The target is a DUF4951 domain-containing protein from Pseudomonadota. Its site spans helices and loops, mixing aromatic and charged side chains with exposed backbone.

Here is the target: MAASDTSKGVTNPEIPKLDRPLIPEGMTQSQFGKDVIGWGARPEGALQRLDTINASEVESMQEQGLTREMATQWKDFYSNEFSRNANNITAKNRVELMQKILDNWN

And here is the starting minibinder, 82 residues long: ESPMAEFLEMARKLLSPGDFNAVAADLERYIKEGSKKAAEKLYERFFKIIDRLMAKTKSPAKKKEYNDLIQAFERMVDNLDN

The two are predicted to dock like this:
């Protein structure tokens, strides 16, 4: 019998961790967390960022040094986090957020 | 192999005793209350400390250590949240 409900931590530990990518040189970790990835506990932080981000903010992120390659790296990072733990709804929301940033890249 | 144990071990090595104790206290409150306010306080304090430490150093090795600490922090919180 697998320990079914303890899977809230890591459900697929065989998938290797990725290193956390770099942030743009023009941002602090606080700025990146708050303005880009919607830091804060619970899925709500990332979901709120996903619901509110717009093309003007993406342009501002680019001016501060966010590159399309960086945004892709962060999407891949959170995709990996979600793959390792299907219960990590925060990571799932951040994959969608990074995709929205990429979709608004121009 | 607990995400909490991993974070605390790294934080004890990398943060000043005062910063460590402040983060640990905010973390304890978040564990006990589970509230949005407690979470916001924990994140705000931790990332203020990180910003200060990142600003003080030009060492790539130190920046990597702080980035690893951030990763451990986020994994710990995600484990508590989900």
């Amino acid at each position: 019998m697998a320990a079914s409900d303890t899977s809230k931590g890591v459900t697929n530990p065989e998938i290797p961790k990725l290193d956390r990518p770099l942030i743009p040189e023009g941002m602090t970790q606080s700025q990146f967390g708050k303005d880009v990835i919607g830091w804060g506990a619970r899925p709500e932080g990332a979901l709120q960022r996903l619901d509110t981000i717009n093309a003007s903010e993406v342009e501002s992120m680019q001016e501060q040094g966010l590159t399309r390659e960086m945004a892709t790296q962060w999407k891949d990072f959170y995709s990996n986090e979600f793959s390792r733990n299907a219960n990590n709804i925060t990571a799932k929301n951040r994959v969608e957020l990074m995709q929205k940033i990429l979709d608004n890249w121009n | 192999e607990s995400p909490m144990a991993e974070f605390l071990e790294m934080a004890r090595k990398l943060l000043s005793p005062g910063d460590f104790n402040a983060v640990a206290a905010d973390l304890e409150r978040y564990i006990k209350e589970g509230s949005k306010k407690a979470a916001e306080k924990l994140y705000e304090r931790f990332f203020k400390i990180i910003d200060r430490l990142m600003a003080k150093t030009k060492s790539p090795a130190k920046k990597k250590e702080y980035n690893d600490l951030i990763q451990a922090f986020e994994r710990m919180v995600d484990n508590l949240d989900n």

Every structure and binding effect that follows is a computed guess, presumably reasonable but not measured. Binder helix 3 lies against target Q29, S30 and W39, while helix 4 runs past target R20, K17 and N88. Each candidate is compared with the reference, the best design so far.

What affinity change should we expect from N82S? None to speak of. At the binder's tail, asparagine rests on target N87 and N88. Serine gives up N88 but hydrogen-bonds to the N87 backbone, apparently an even trade. The start remains our reference.

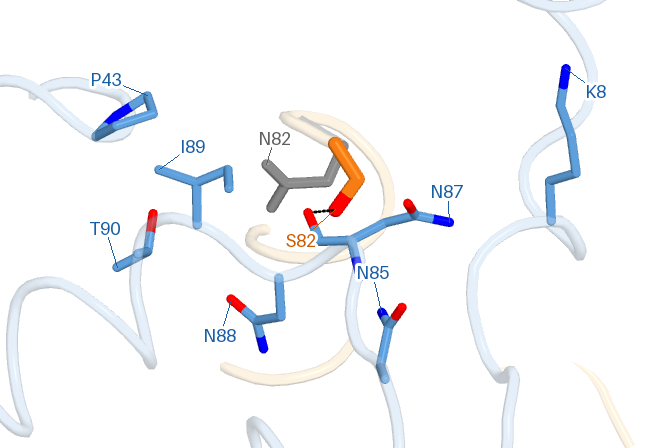
N82S near target N87 and N88, with the old side chain gray, the new one orange and target residues blue. These views use one predicted model apiece and draw its polar contacts as dashes; a bond that most other predictions lack is treated as absent in the text.

Would G34D with Y43H be worth keeping? Not especially; predicted binding barely changes. The loop aspartate keeps glycine's backbone hydrogen bond to target R42 and adds a salt bridge, while histidine on helix 3 covers target W39 and G40 as tyrosine does. An extra charge pair guarantees nothing.

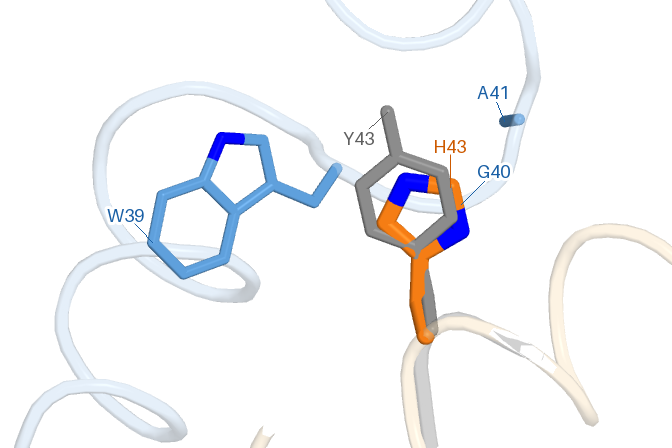
Y43H beside target W39 and G40.

True or false: Q71F with R75E binds less tightly than the reference? False; it is predicted to bind more tightly. On helix 4, phenylalanine trades a hydrogen bond to the target's L18 backbone for wider packing, adding K17 and E81 to R20 and F77. Glutamate turns repulsion from target K17 and R84 into salt bridges, though E81 now opposes it. Either mutation could be responsible, and both carry forward.

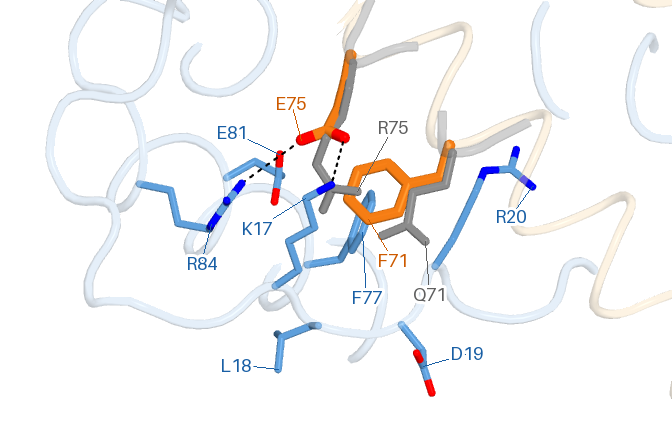
Q71F and R75E among target K17, F77, E81 and R84.

Does D51E with N67S make a weaker or stronger partner? Far weaker, by prediction. On helix 3, glutamate still reaches the backbone of target Q29 and S30 but loses aspartate's hydrogen bond to the S30 side chain. On helix 4, the short serine only grazes target R20, which asparagine holds through hydrogen bonds. Both losses could matter.

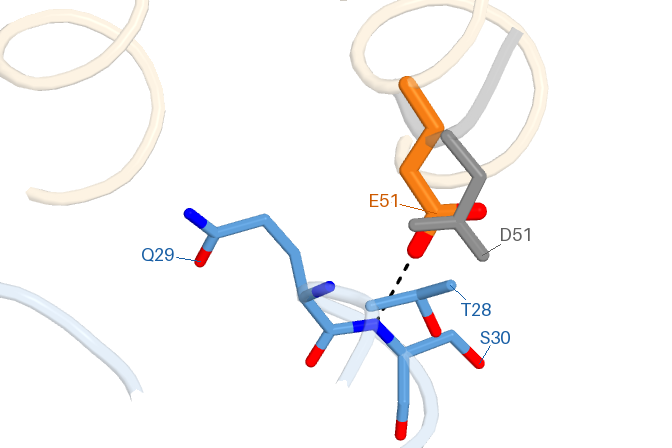
D51E beside target T28, Q29 and S30.

Y43W with D78Y: keep or toss? Either; modelled binding is about the same, so the reference stands. Tryptophan covers target W39 and G40 as before. Tyrosine 78, on helix 4, stays against target N88 and T90 and adds a hydrogen bond to R94, while binder E74 loses its salt bridge to target R20. These changes may cancel.

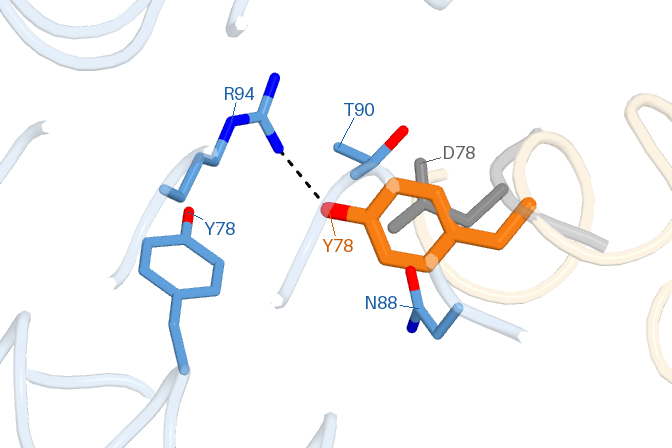
D78Y near target N88, T90 and R94.

Would we regret ordering D51E alone? Probably; predicted binding gets much worse. Glutamate merely leans on target Q29, without aspartate's hydrogen bonds to Q29 and S30. The charge is unchanged, so the extra methylene likely spoils the fit.

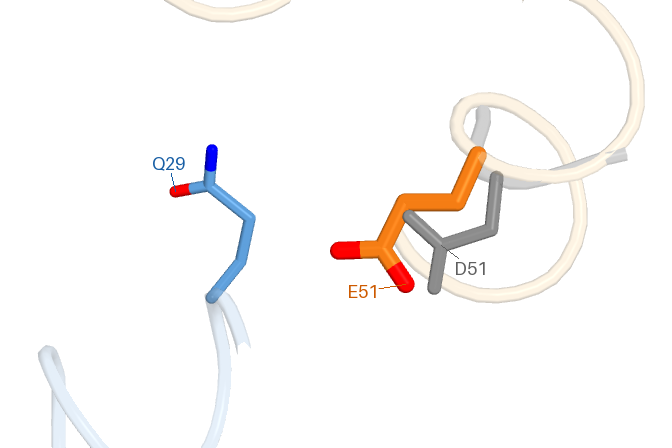
D51E by target Q29, with the old binder laid onto the new pose.

What is the expected affinity change for I50L with E74M? A large decrease. Leucine on helix 3 lets go of target Q29. Methionine on helix 4 touches target I37 in place of a salt bridge to R20, and the whole binder shifts. That bridge has disappeared before without evident cost, so its loss alone is a doubtful explanation.

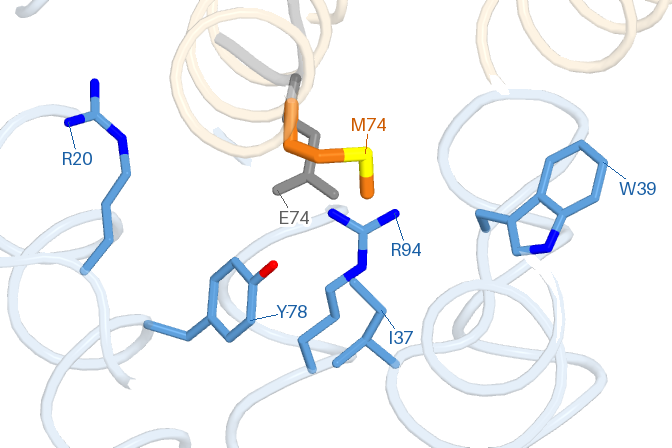
E74M among target R20, I37 and W39.

If we adopt F47L with F71Q, is the pair worth keeping? Yes, predicted binding improves. On helix 3, leucine sits against target S30 and W39, where phenylalanine meets Q29 and S30, and its backbone hydrogen-bonds to S30. The restored glutamine regains the target's L18 backbone, and binder E74 now hydrogen-bonds to target Y78. Evidently a ring at 71 is dispensable. The new reference carries F47L and R75E.

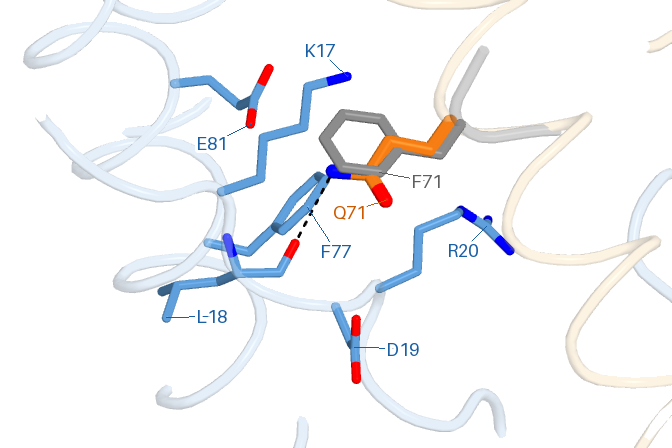
F71Q beside target L18, R20 and F77.

True or false: D78V with N82Q loosens binding? False; computed binding is roughly equal, and the reference stays. Valine still touches target N88 but cannot hydrogen-bond to it or pair with R94. Glutamine leaves target N88, I89 and T90 and just brushes N87. Losing so much so cheaply suggests that this end of the binder is forgiving.

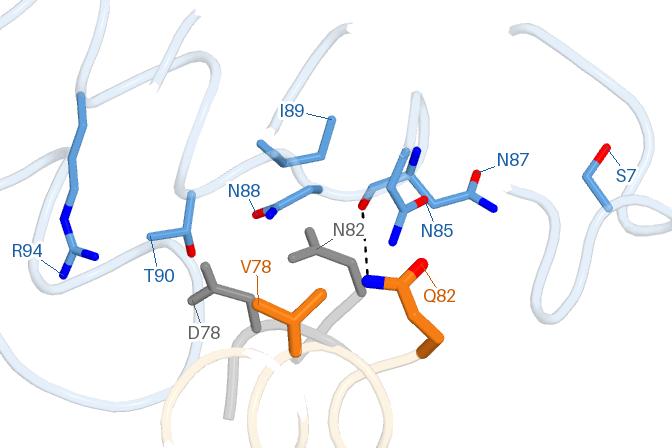
D78V and N82Q near target N87, N88, T90 and R94.

Is the E74D candidate a weaker or stronger partner? Weaker, the prediction suggests. Glutamate hydrogen-bonds to target Y78, whereas aspartate finds no lasting partner. Here the shorter acid seems to lack the reach.

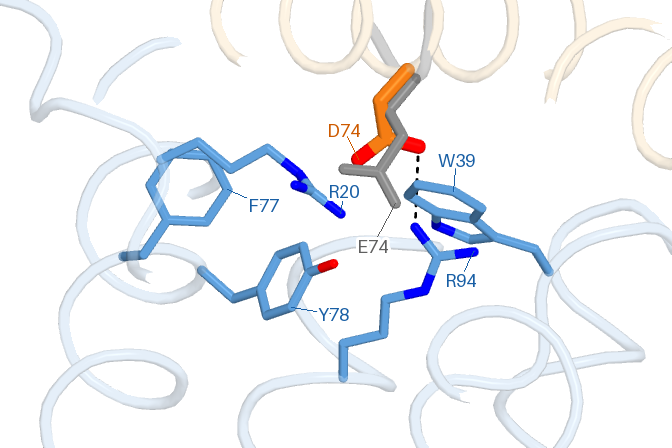
E74D near target W39, Y78 and R94.

L47M with E75N: keep or toss? Toss; modelled binding worsens. Methionine adds target Q29 to leucine's contacts but loses the backbone hydrogen bond to S30. Neutral asparagine forfeits the salt bridge with target K17. The missing charge is a plausible cause, though we cannot separate the two.

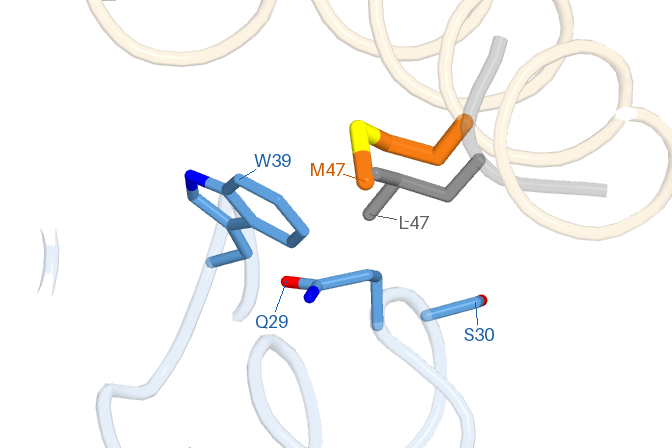
L47M against target Q29, S30 and W39.

Is E75R with N79H an order we would regret? Probably; binding is expected to decline. Arginine replaces the salt bridge to target K17 with a positive charge near both K17 and R84. Further along helix 4, histidine rests on target S7 and G9, giving up asparagine's hydrogen bonds to the S7 and K8 backbone. Each change may contribute.

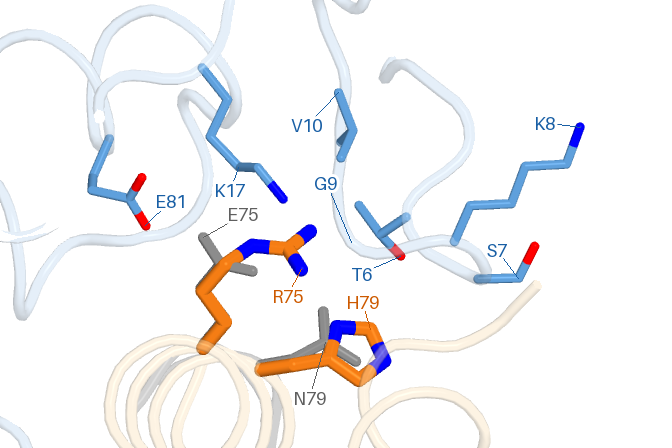
E75R and N79H near target S7, K8, G9 and K17.

What should Y43M do to affinity? Lower it, by prediction. Methionine retains tyrosine's contact with target W39 and adds G40, so the contacts do not explain the drop. Histidine and tryptophan both appear here in candidates that hold level, hinting that a flat ring suits this surface.

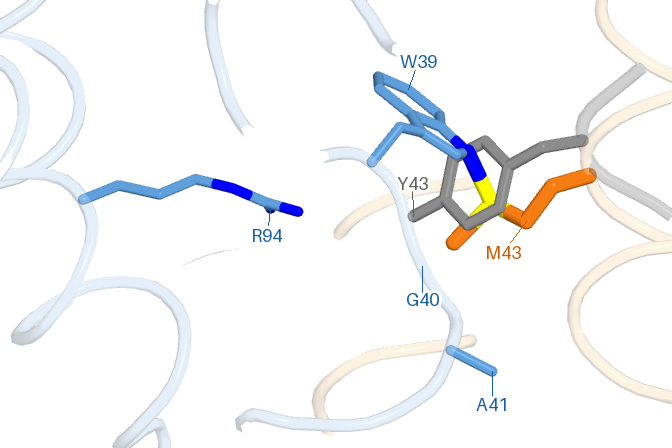
Y43M beside target W39 and G40.

Would I70W with Q71Y be worth adopting? No, predicted binding falls sharply. On helix 4, tryptophan keeps target R20 and Q29 and extends to I23. Tyrosine abandons the target's L18 backbone and R20 for K17 and a hydrogen bond to E81. Since phenylalanine at 71 is tolerated without the L18 bond, the trouble may be bulk at 70, or two large neighbouring rings.

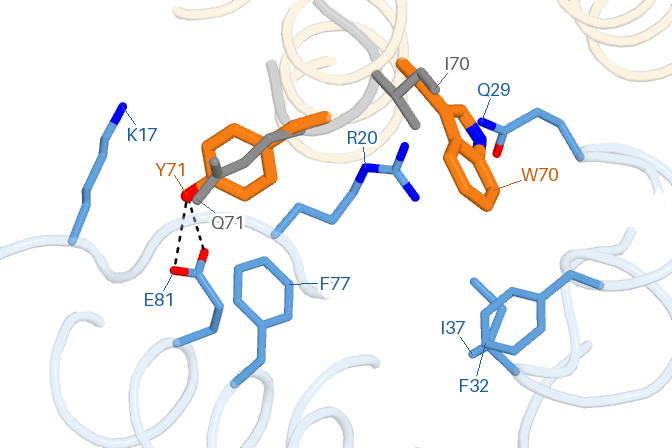
I70W and Q71Y among target R20, Q29, F77 and E81.

True or false: A39H binds less tightly than the reference? False; modelled binding is tighter. Alanine, early in helix 3, hardly reaches target G40. Histidine hydrogen-bonds to that residue's backbone and lies against both G40 and R42, apparently using surface that a methyl group cannot. It joins the reference.

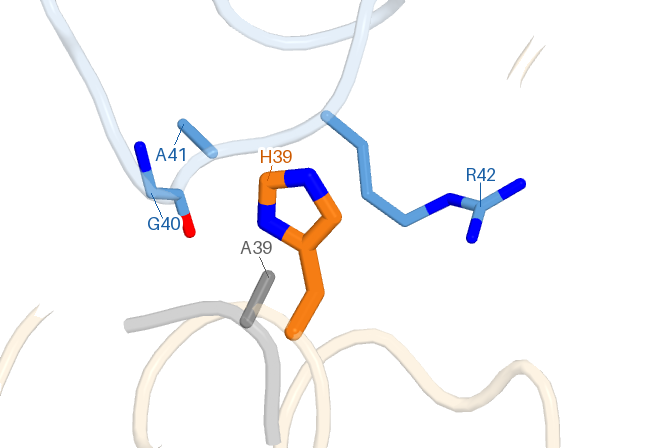
A39H beside target G40, A41 and R42.

On this reference, does D51E make a weaker or stronger partner? Weaker, as computed. Glutamate keeps the backbone of target Q29 and S30 and even hydrogen-bonds to T28, but misses the S30 side chain. Every D51E candidate loses that bond, which suggests it matters.

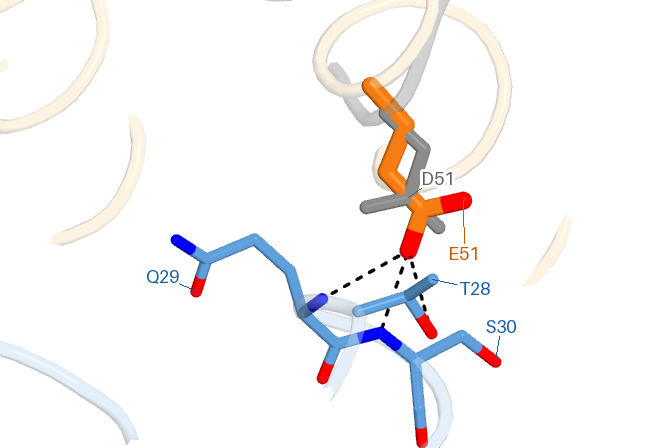
D51E among target T28, Q29 and S30.

The best design therefore carries A39H, F47L and R75E. It is predicted to bind far better than the start, with a confidently modelled interface.

Its sequence is: ESPMAEFLEMARKLLSPGDFNAVAADLERYIKEGSKKAHEKLYERFLKIIDRLMAKTKSPAKKKEYNDLIQAFEEMVDNLDN

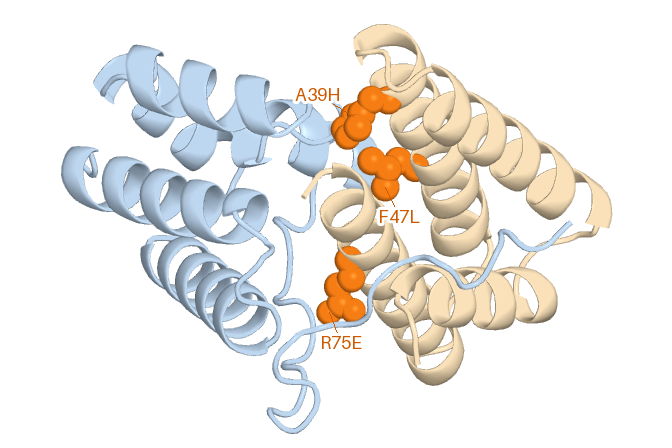
The final complex, with the target pale blue, the binder pale orange and side chains that differ from the start as orange spheres.

So what does this target want? On binder helix 3, the predictions favor histidine at 39 against target G40 and R42, a ring at 43 over target W39, and a short aspartate at 51 for target Q29 and S30. On helix 4, they favor glutamate at 74, long enough to reach target Y78. Paired mutations give less certain support to leucine at 47 against target S30 and W39, isoleucines at 50 and 70 by target Q29, and an acid at 75 facing target K17. Binder positions 78 and 82 appear tolerant.

The predictions discourage lengthening 51, shortening 74 or putting methionine at 43 and, more tentatively, placing a positive charge at 75 or large rings at both 70 and 71.